User: The target is the FAD assembly factor SdhE from Pseudomonadota.

Target sequence: MINHDDHNRMRWASRRGLLELDLFLEDFVANAYPALGDDMKALYKQLMGEADQDLFEWLMGRSQPDESLKPIVEVIRVHKKAQGRL

Starting nanobody sequence: EVQLVESGGGVVQPGGSLRLSCAASGFTVNSAFMYWYRQAAGIERELIASILSAGVISYVDSVKGRFTISRDNSENTMYLQMNSLRAEDTGLYYCAAIVIRKLSGRDYSINLYWGQGTLVTVSS

Co-folded model of the target and the binder:
């Protein structure tokens, strides 16, 4: 069952105002986020609290997040790789 | 050990139908992000359909209304029903899966797996 309120809140939180980052996160939050388990959803919410520059650097693979955030960053990156966009 | 084995490819006339199967082992198809891709000769591999762990389905525009992705948890198999086939649908069809496993504490195993492909030829 998809929680529409939670999904809508995360779609809003995922819009960062940086074009490359928004295009990256907008697809993930629309198509993959609802299918995540509760633990991974909690990590995504935590990730959305980080600065845009850090998000961009982690998603591009230029630096590493804290250990606690590595799993959700990796899921986003692997999802992009599966789409042929990395 | 994770494995994905595609089957159901073959030669079919334009307008015909085929049903592709992706038999999974080592994980449960309902707990993974699963995908169908195709690759025509000389072209990069193209994502065509996805079914994610909560049942979220998407298609690229070129196959909408003709292809249907599904899965059967009891057979641990994902399917692609291909109707109204066209010459441009000819290619090697792959399934893929992102498998996410919680290990302990905050540790996860996140891996992308590919099948070896099944050939679909649409020819008159």

The structures and binding effects are computed predictions that only experiments could confirm. What does Y108G in the nanobody's CDR3 do?

Expert: This candidate is predicted to bind more weakly. In the starting design, which remains the parent, Y108 rests against the target's M40 and P71. Glycine removes the whole side chain, and the nanobody can no longer be placed reliably, which suggests that covering this nonpolar patch matters.

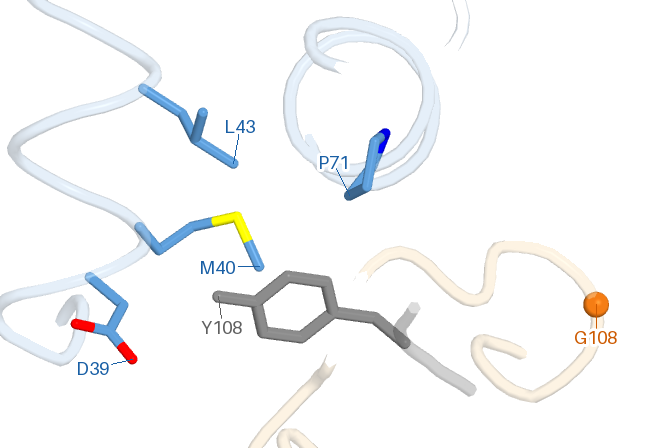
Y108G laid onto the parent's pose, with the old side chain gray, the new residue orange and target D39, M40, L43 and P71 blue. Here and below, any dashes link polar atoms that lie close in one sampled model; a bond that most other predictions lack is treated as absent in the text.

User: What about I98N, also in CDR3?

Expert: The modelled interaction gets weaker. The binder's I98 lies against target V78 and H79, whereas asparagine yields no dependable binding geometry. A polar amide is probably a poor substitute for hydrocarbon here, since shielding it from water is costly without hydrogen-bond partners.

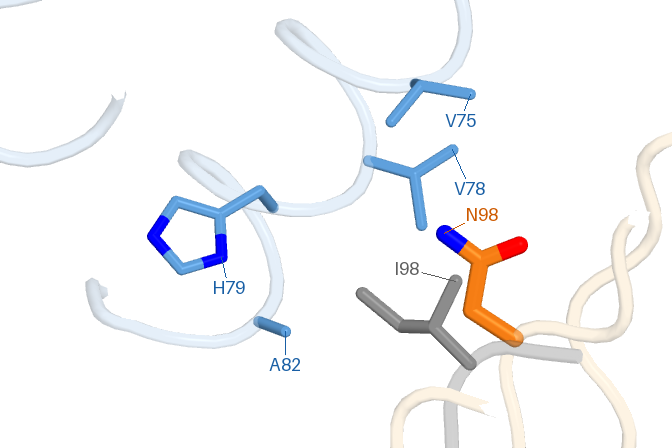
I98N beside target V75, V78, H79 and A82.

User: How does I100E fare?

Expert: Predicted affinity falls. I100, in the binder's CDR3, makes a hydrophobic contact with target V75, and with glutamate the complex becomes uncertain. A charge next to valine is a likely mismatch, and the target's nearby D39 may add repulsion.

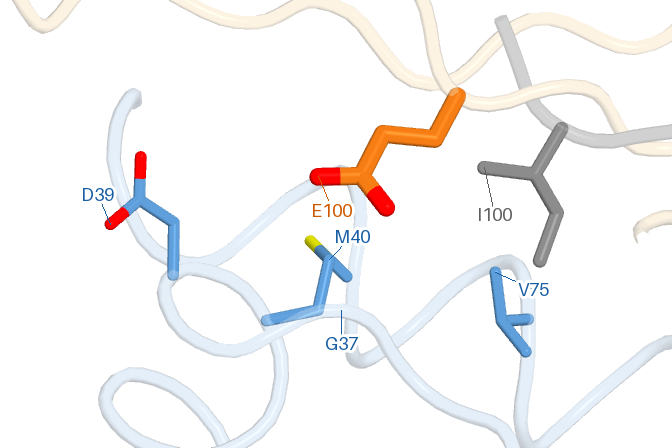
I100E with target G37, D39, M40 and V75.

User: And K102Y?

Expert: It is computed to be unfavorable. K102 in CDR3 forms a salt bridge with target D39, which neutral tyrosine cannot reproduce. No trustworthy arrangement emerges for the candidate, plausibly because that charge pair is gone.

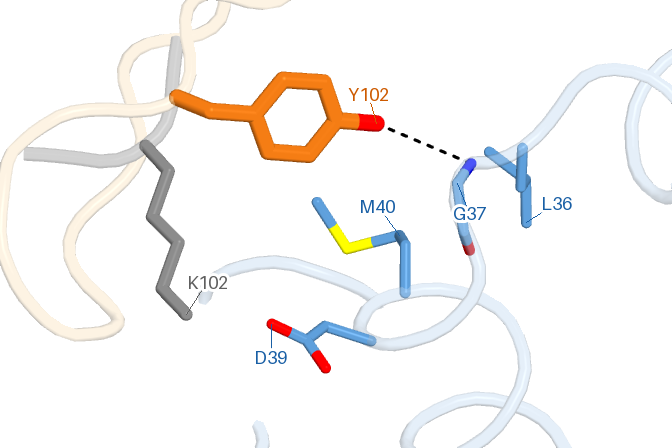
K102Y near target L36, G37, D39 and M40.

User: What happens with I98Y?

Expert: This is a poorer predicted binder. Isoleucine's fit against target V78 and H79 gives way to a placement too doubtful to interpret. Since asparagine also does poorly, the site seems to prefer a compact nonpolar side chain to either an amide or a large ring.

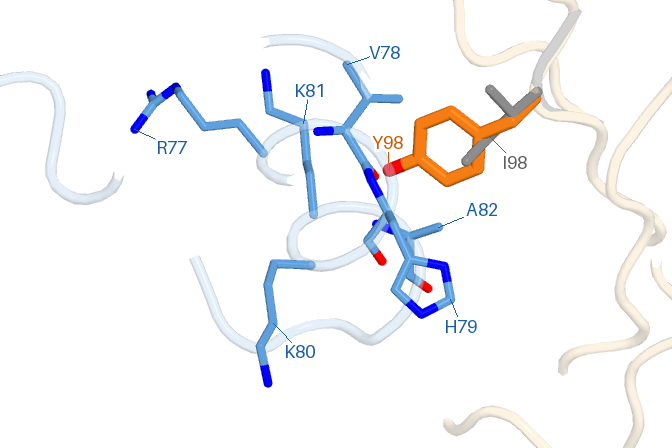
I98Y laid onto the parent's pose, with target R77, V78, H79, K80, K81 and A82.

User: In CDR2, what does L52V do?

Expert: Predicted affinity is about the same, so the parent keeps leucine. L52 touches target N31 and A32. The shorter valine meets target A35 instead, while the binder's A54 loses its own contact with that residue. The contacts are rearranged without an evident gain.

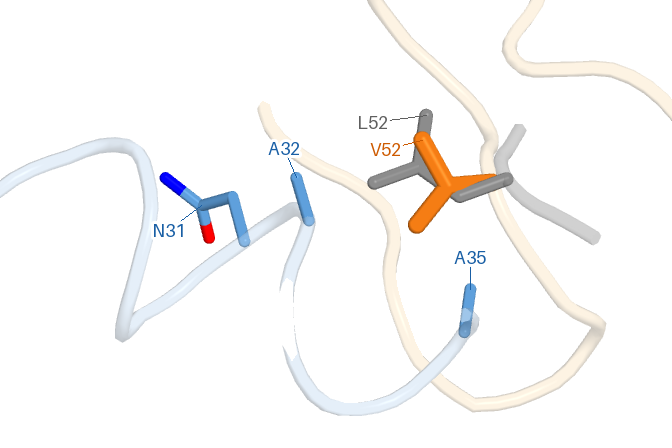
L52V with target N31, A32 and A35.

User: And L52W?

Expert: The candidate is predicted to bind more weakly. Where leucine sits against target N31 and A32, tryptophan leaves the binding mode unresolved. Its fused rings may be too bulky for the space beside this helix.

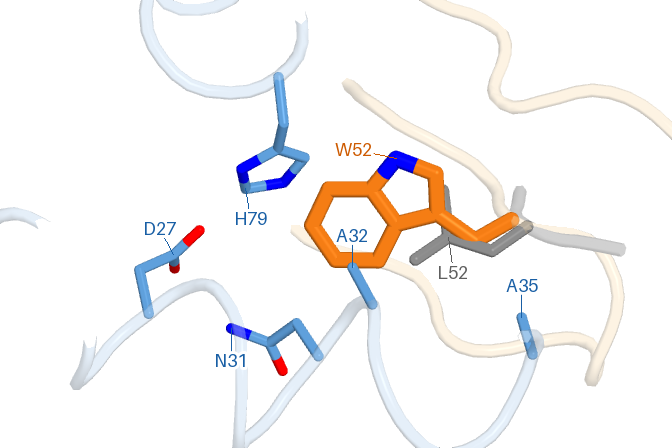
L52W among target D27, N31, A32, A35 and H79.

User: What is the effect of K102R?

Expert: The modelled interaction is essentially unchanged, and lysine stays. Arginine preserves the salt bridge to target D39, although the binder's L112 loses contact with target K81. Taken with K102Y, this suggests that positive charge matters more than which residue supplies it.

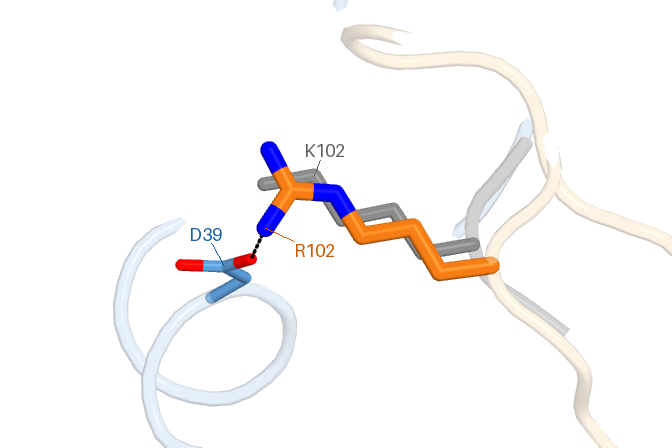
K102R and target D39.

User: How about I100A?

Expert: Predicted affinity drops. Alanine's methyl group is probably too short to replace isoleucine against target V75, and the nanobody has no well-defined position. Because this mutation adds no charge, losing the packing alone appears costly.

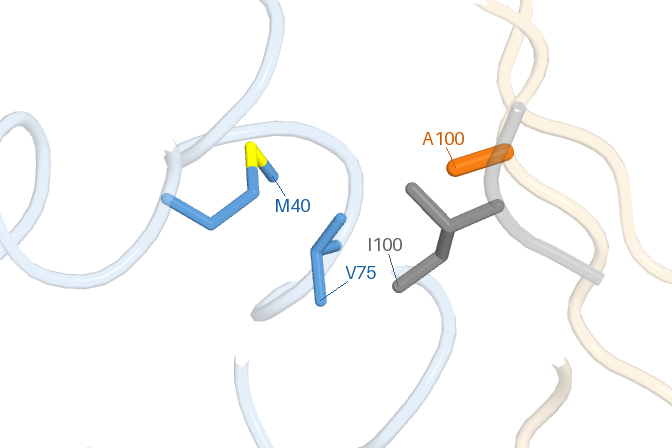
I100A beside target M40 and V75.

User: What does I100L give?

Expert: It gives a poorer predicted binder. Leucine matches isoleucine in size and hydrophobicity, yet the arrangement with a contact to target V75 is no longer reliably recovered. With glutamate and alanine also disfavored, isoleucine's branching close to the backbone may matter, though the contacts do not establish that.

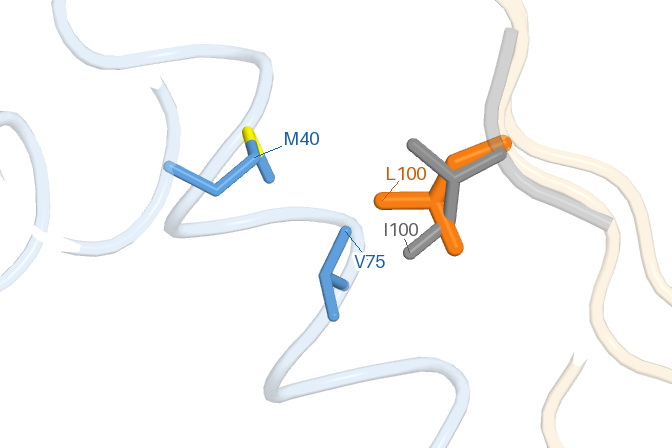
I100L beside target M40 and V75.

User: And Y108L?

Expert: That mutation is computed to be unfavorable. Leucine offers no convincing replacement for tyrosine's contacts with target M40 and P71, as the docking becomes uncertain. Hydrophobicity alone seems insufficient, and the patch may need a broad, flat ring.

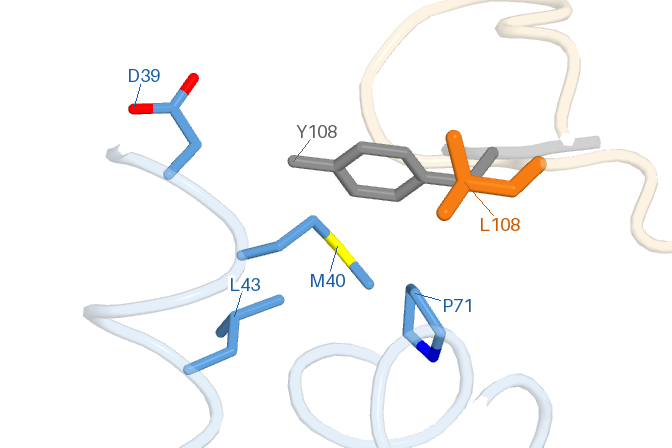
Y108L with target D39, M40, L43 and P71.

User: What about Y108W?

Expert: Predicted affinity rises, and this candidate becomes the parent. Tryptophan keeps the contacts with target M40 and P71 and also reaches D39. Its larger aromatic face probably covers the patch more fully, consistent with the losses seen for glycine and leucine.

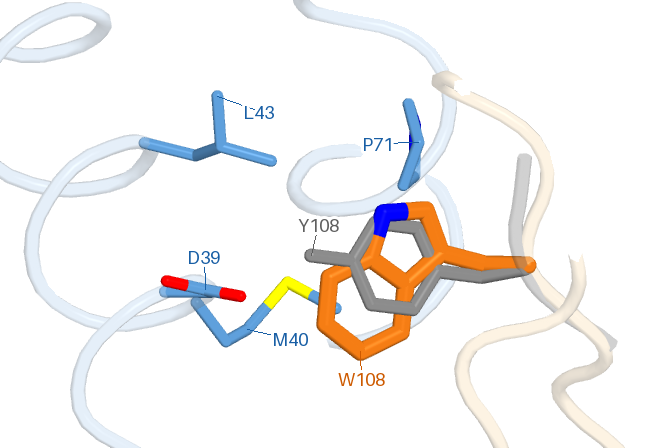
Y108W with target D39, M40, L43 and P71.

User: On that parent, what does G55E do?

Expert: The modelled interaction gets stronger, so G55E is carried forward with Y108W. G55 in CDR2 has no consistent contact with the target. Glutamate lies against target M1 and I2 and hydrogen-bonds to their backbone.

Elsewhere, binder L52 loses target N31, while target A35 loses both its backbone hydrogen bond with binder S53 and its contact with binder A54. Reaching the target's N-terminus apparently outweighs these losses.

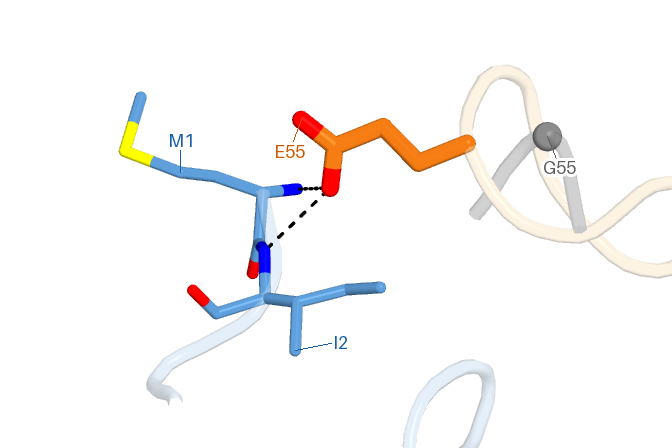
G55E next to target M1 and I2.

User: How does V56Y fare?

Expert: It is predicted to bind more tightly and becomes the new parent. V56 in CDR2 touches only target P34, while tyrosine keeps that contact and extends to I2, H7 and N31. The ring seems to bridge the target's N-terminal segment and the helix carrying P34.

Binder L52 also regains target N31 and picks up H79. Binder E55 gives up its packing against target M1 and its hydrogen bond to the I2 backbone.

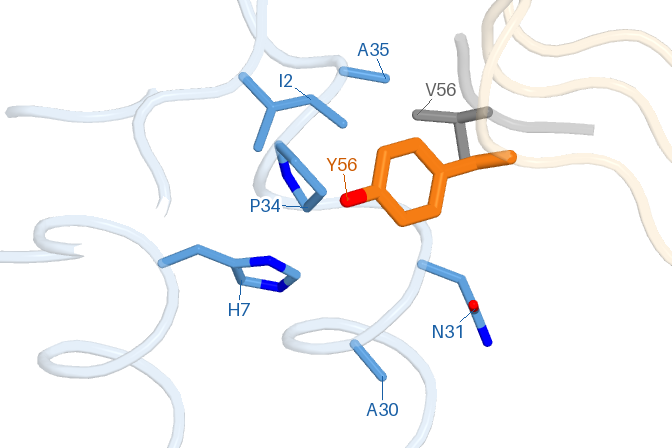
V56Y among target I2, H7, A30, N31, P34 and A35.

User: What happens with L112I?

Expert: Predicted binding holds about level, and the parent is unchanged. In this parent, L112 of CDR3 only grazes target V78, and isoleucine just brushes V78 and A82. So marginal a contact probably does little to distinguish the two shapes.

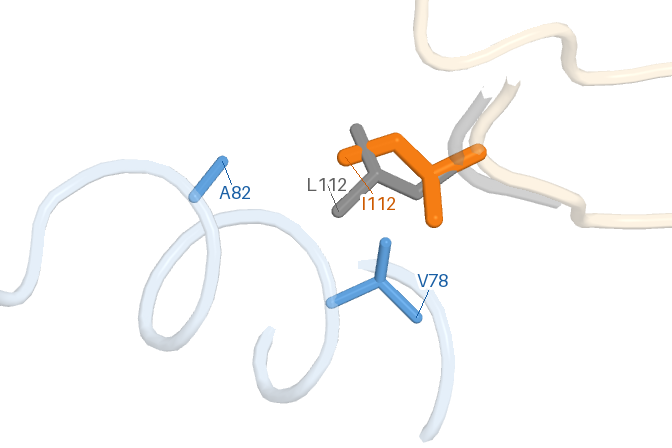
L112I near target V78 and A82.

User: What does L52Y do?

Expert: It makes a better predicted binder, and the mutation is kept. Tyrosine retains leucine's contacts with target N31, A32 and H79 and adds a hydrogen bond to H79, while binder Y35 loses its own bond to that histidine. Binder Y56 gains a hydrogen bond to target H7 and loses contact with I2.

A single ring tipped with a hydroxyl may supply a polar contact that leucine and valine cannot, without tryptophan's bulk. However, L52V and L52W belong to an earlier parent, so the comparison is imperfect.

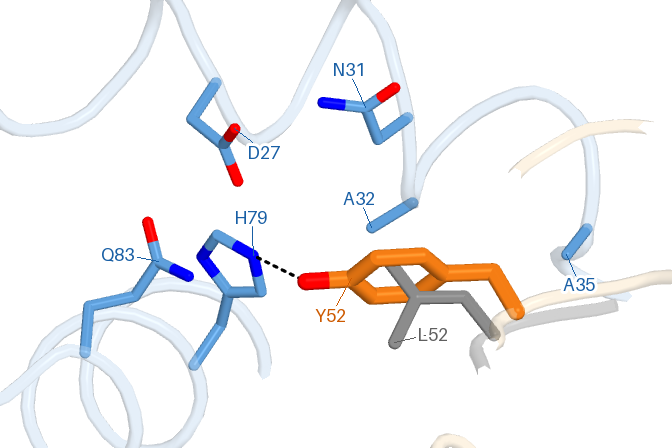
L52Y among target D27, N31, A32, A35, H79 and Q83.

User: In CDR1, what about Y35A?

Expert: Predicted affinity falls sharply, so tyrosine stays. The binder's Y35 rests against target A82, whereas alanine makes no lasting contact and the nanobody shifts on the target. The hydrogen bond from Y35 to target H79 is already absent in this parent, so the ring's bulk probably helps hold the binding orientation.

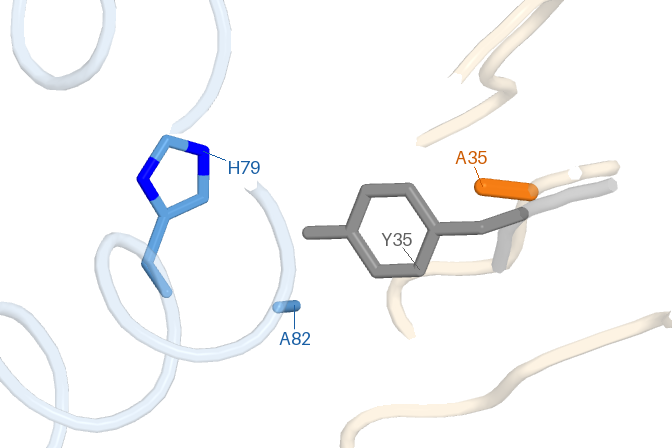
Y35A with target H79 and A82.

User: And E55L?

Expert: The modelled interaction is about as strong as before, and the parent keeps glutamate. Binder E55 now simply leans on target I2, which leucine touches only lightly. The negative charge therefore looks dispensable in this parent, despite glutamate's earlier advantage over glycine.

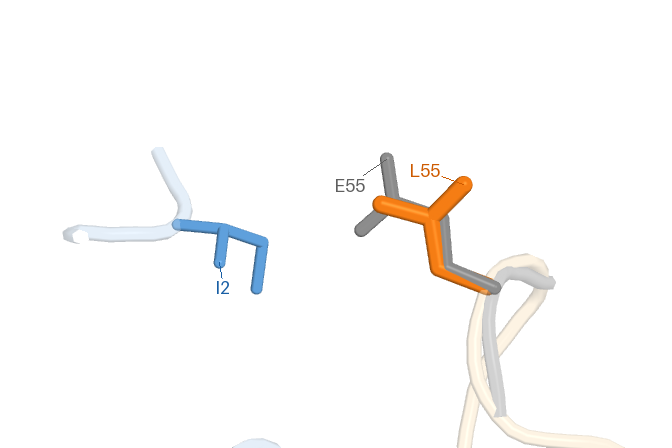
E55L next to target I2.

User: Which design comes out best overall?

Expert: The best is L52Y+G55E+V56Y+Y108W. It is predicted to bind far more tightly than the starting nanobody, and its interface is modelled with confidence.

Final sequence: EVQLVESGGGVVQPGGSLRLSCAASGFTVNSAFMYWYRQAAGIERELIASIYSAEYISYVDSVKGRFTISRDNSENTMYLQMNSLRAEDTGLYYCAAIVIRKLSGRDWSINLYWGQGTLVTVSS

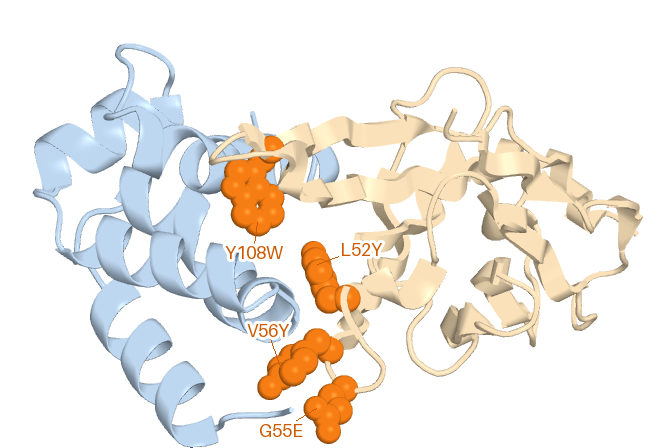
The whole final complex, with the target pale blue, the binder pale orange and the side chains of L52Y+G55E+V56Y+Y108W as orange spheres.

User: What does this target want from a binder?

Expert: The predictions favor closely fitted nonpolar side chains against its helices, supported by a few polar contacts. In the binder's CDR3, that means isoleucine at 98 against target V78 and H79, and isoleucine at 100 against V75. Position 108 does best with a large aromatic over target M40 and P71, and 102 with lysine or arginine to pair with D39.

In CDR2, they favor tyrosines at 52 and 56, which combine packing around target N31 with hydrogen bonds to H79 and H7, respectively. In CDR1, Y35 against target A82 appears especially important to retain. Binder position 55 accepts glutamate or leucine, and 112 accepts leucine or isoleucine. The binder's F33, Y37, L47 and I110 also line the interface, but no mutation tests their contribution.

The predictions argue against trimming binder positions 35, 100 or 108, putting polar side chains at 98 or 100, removing the charge at 102, or placing tryptophan at 52. Even leucine at 100 is disfavored, so shape appears to count alongside hydrophobicity.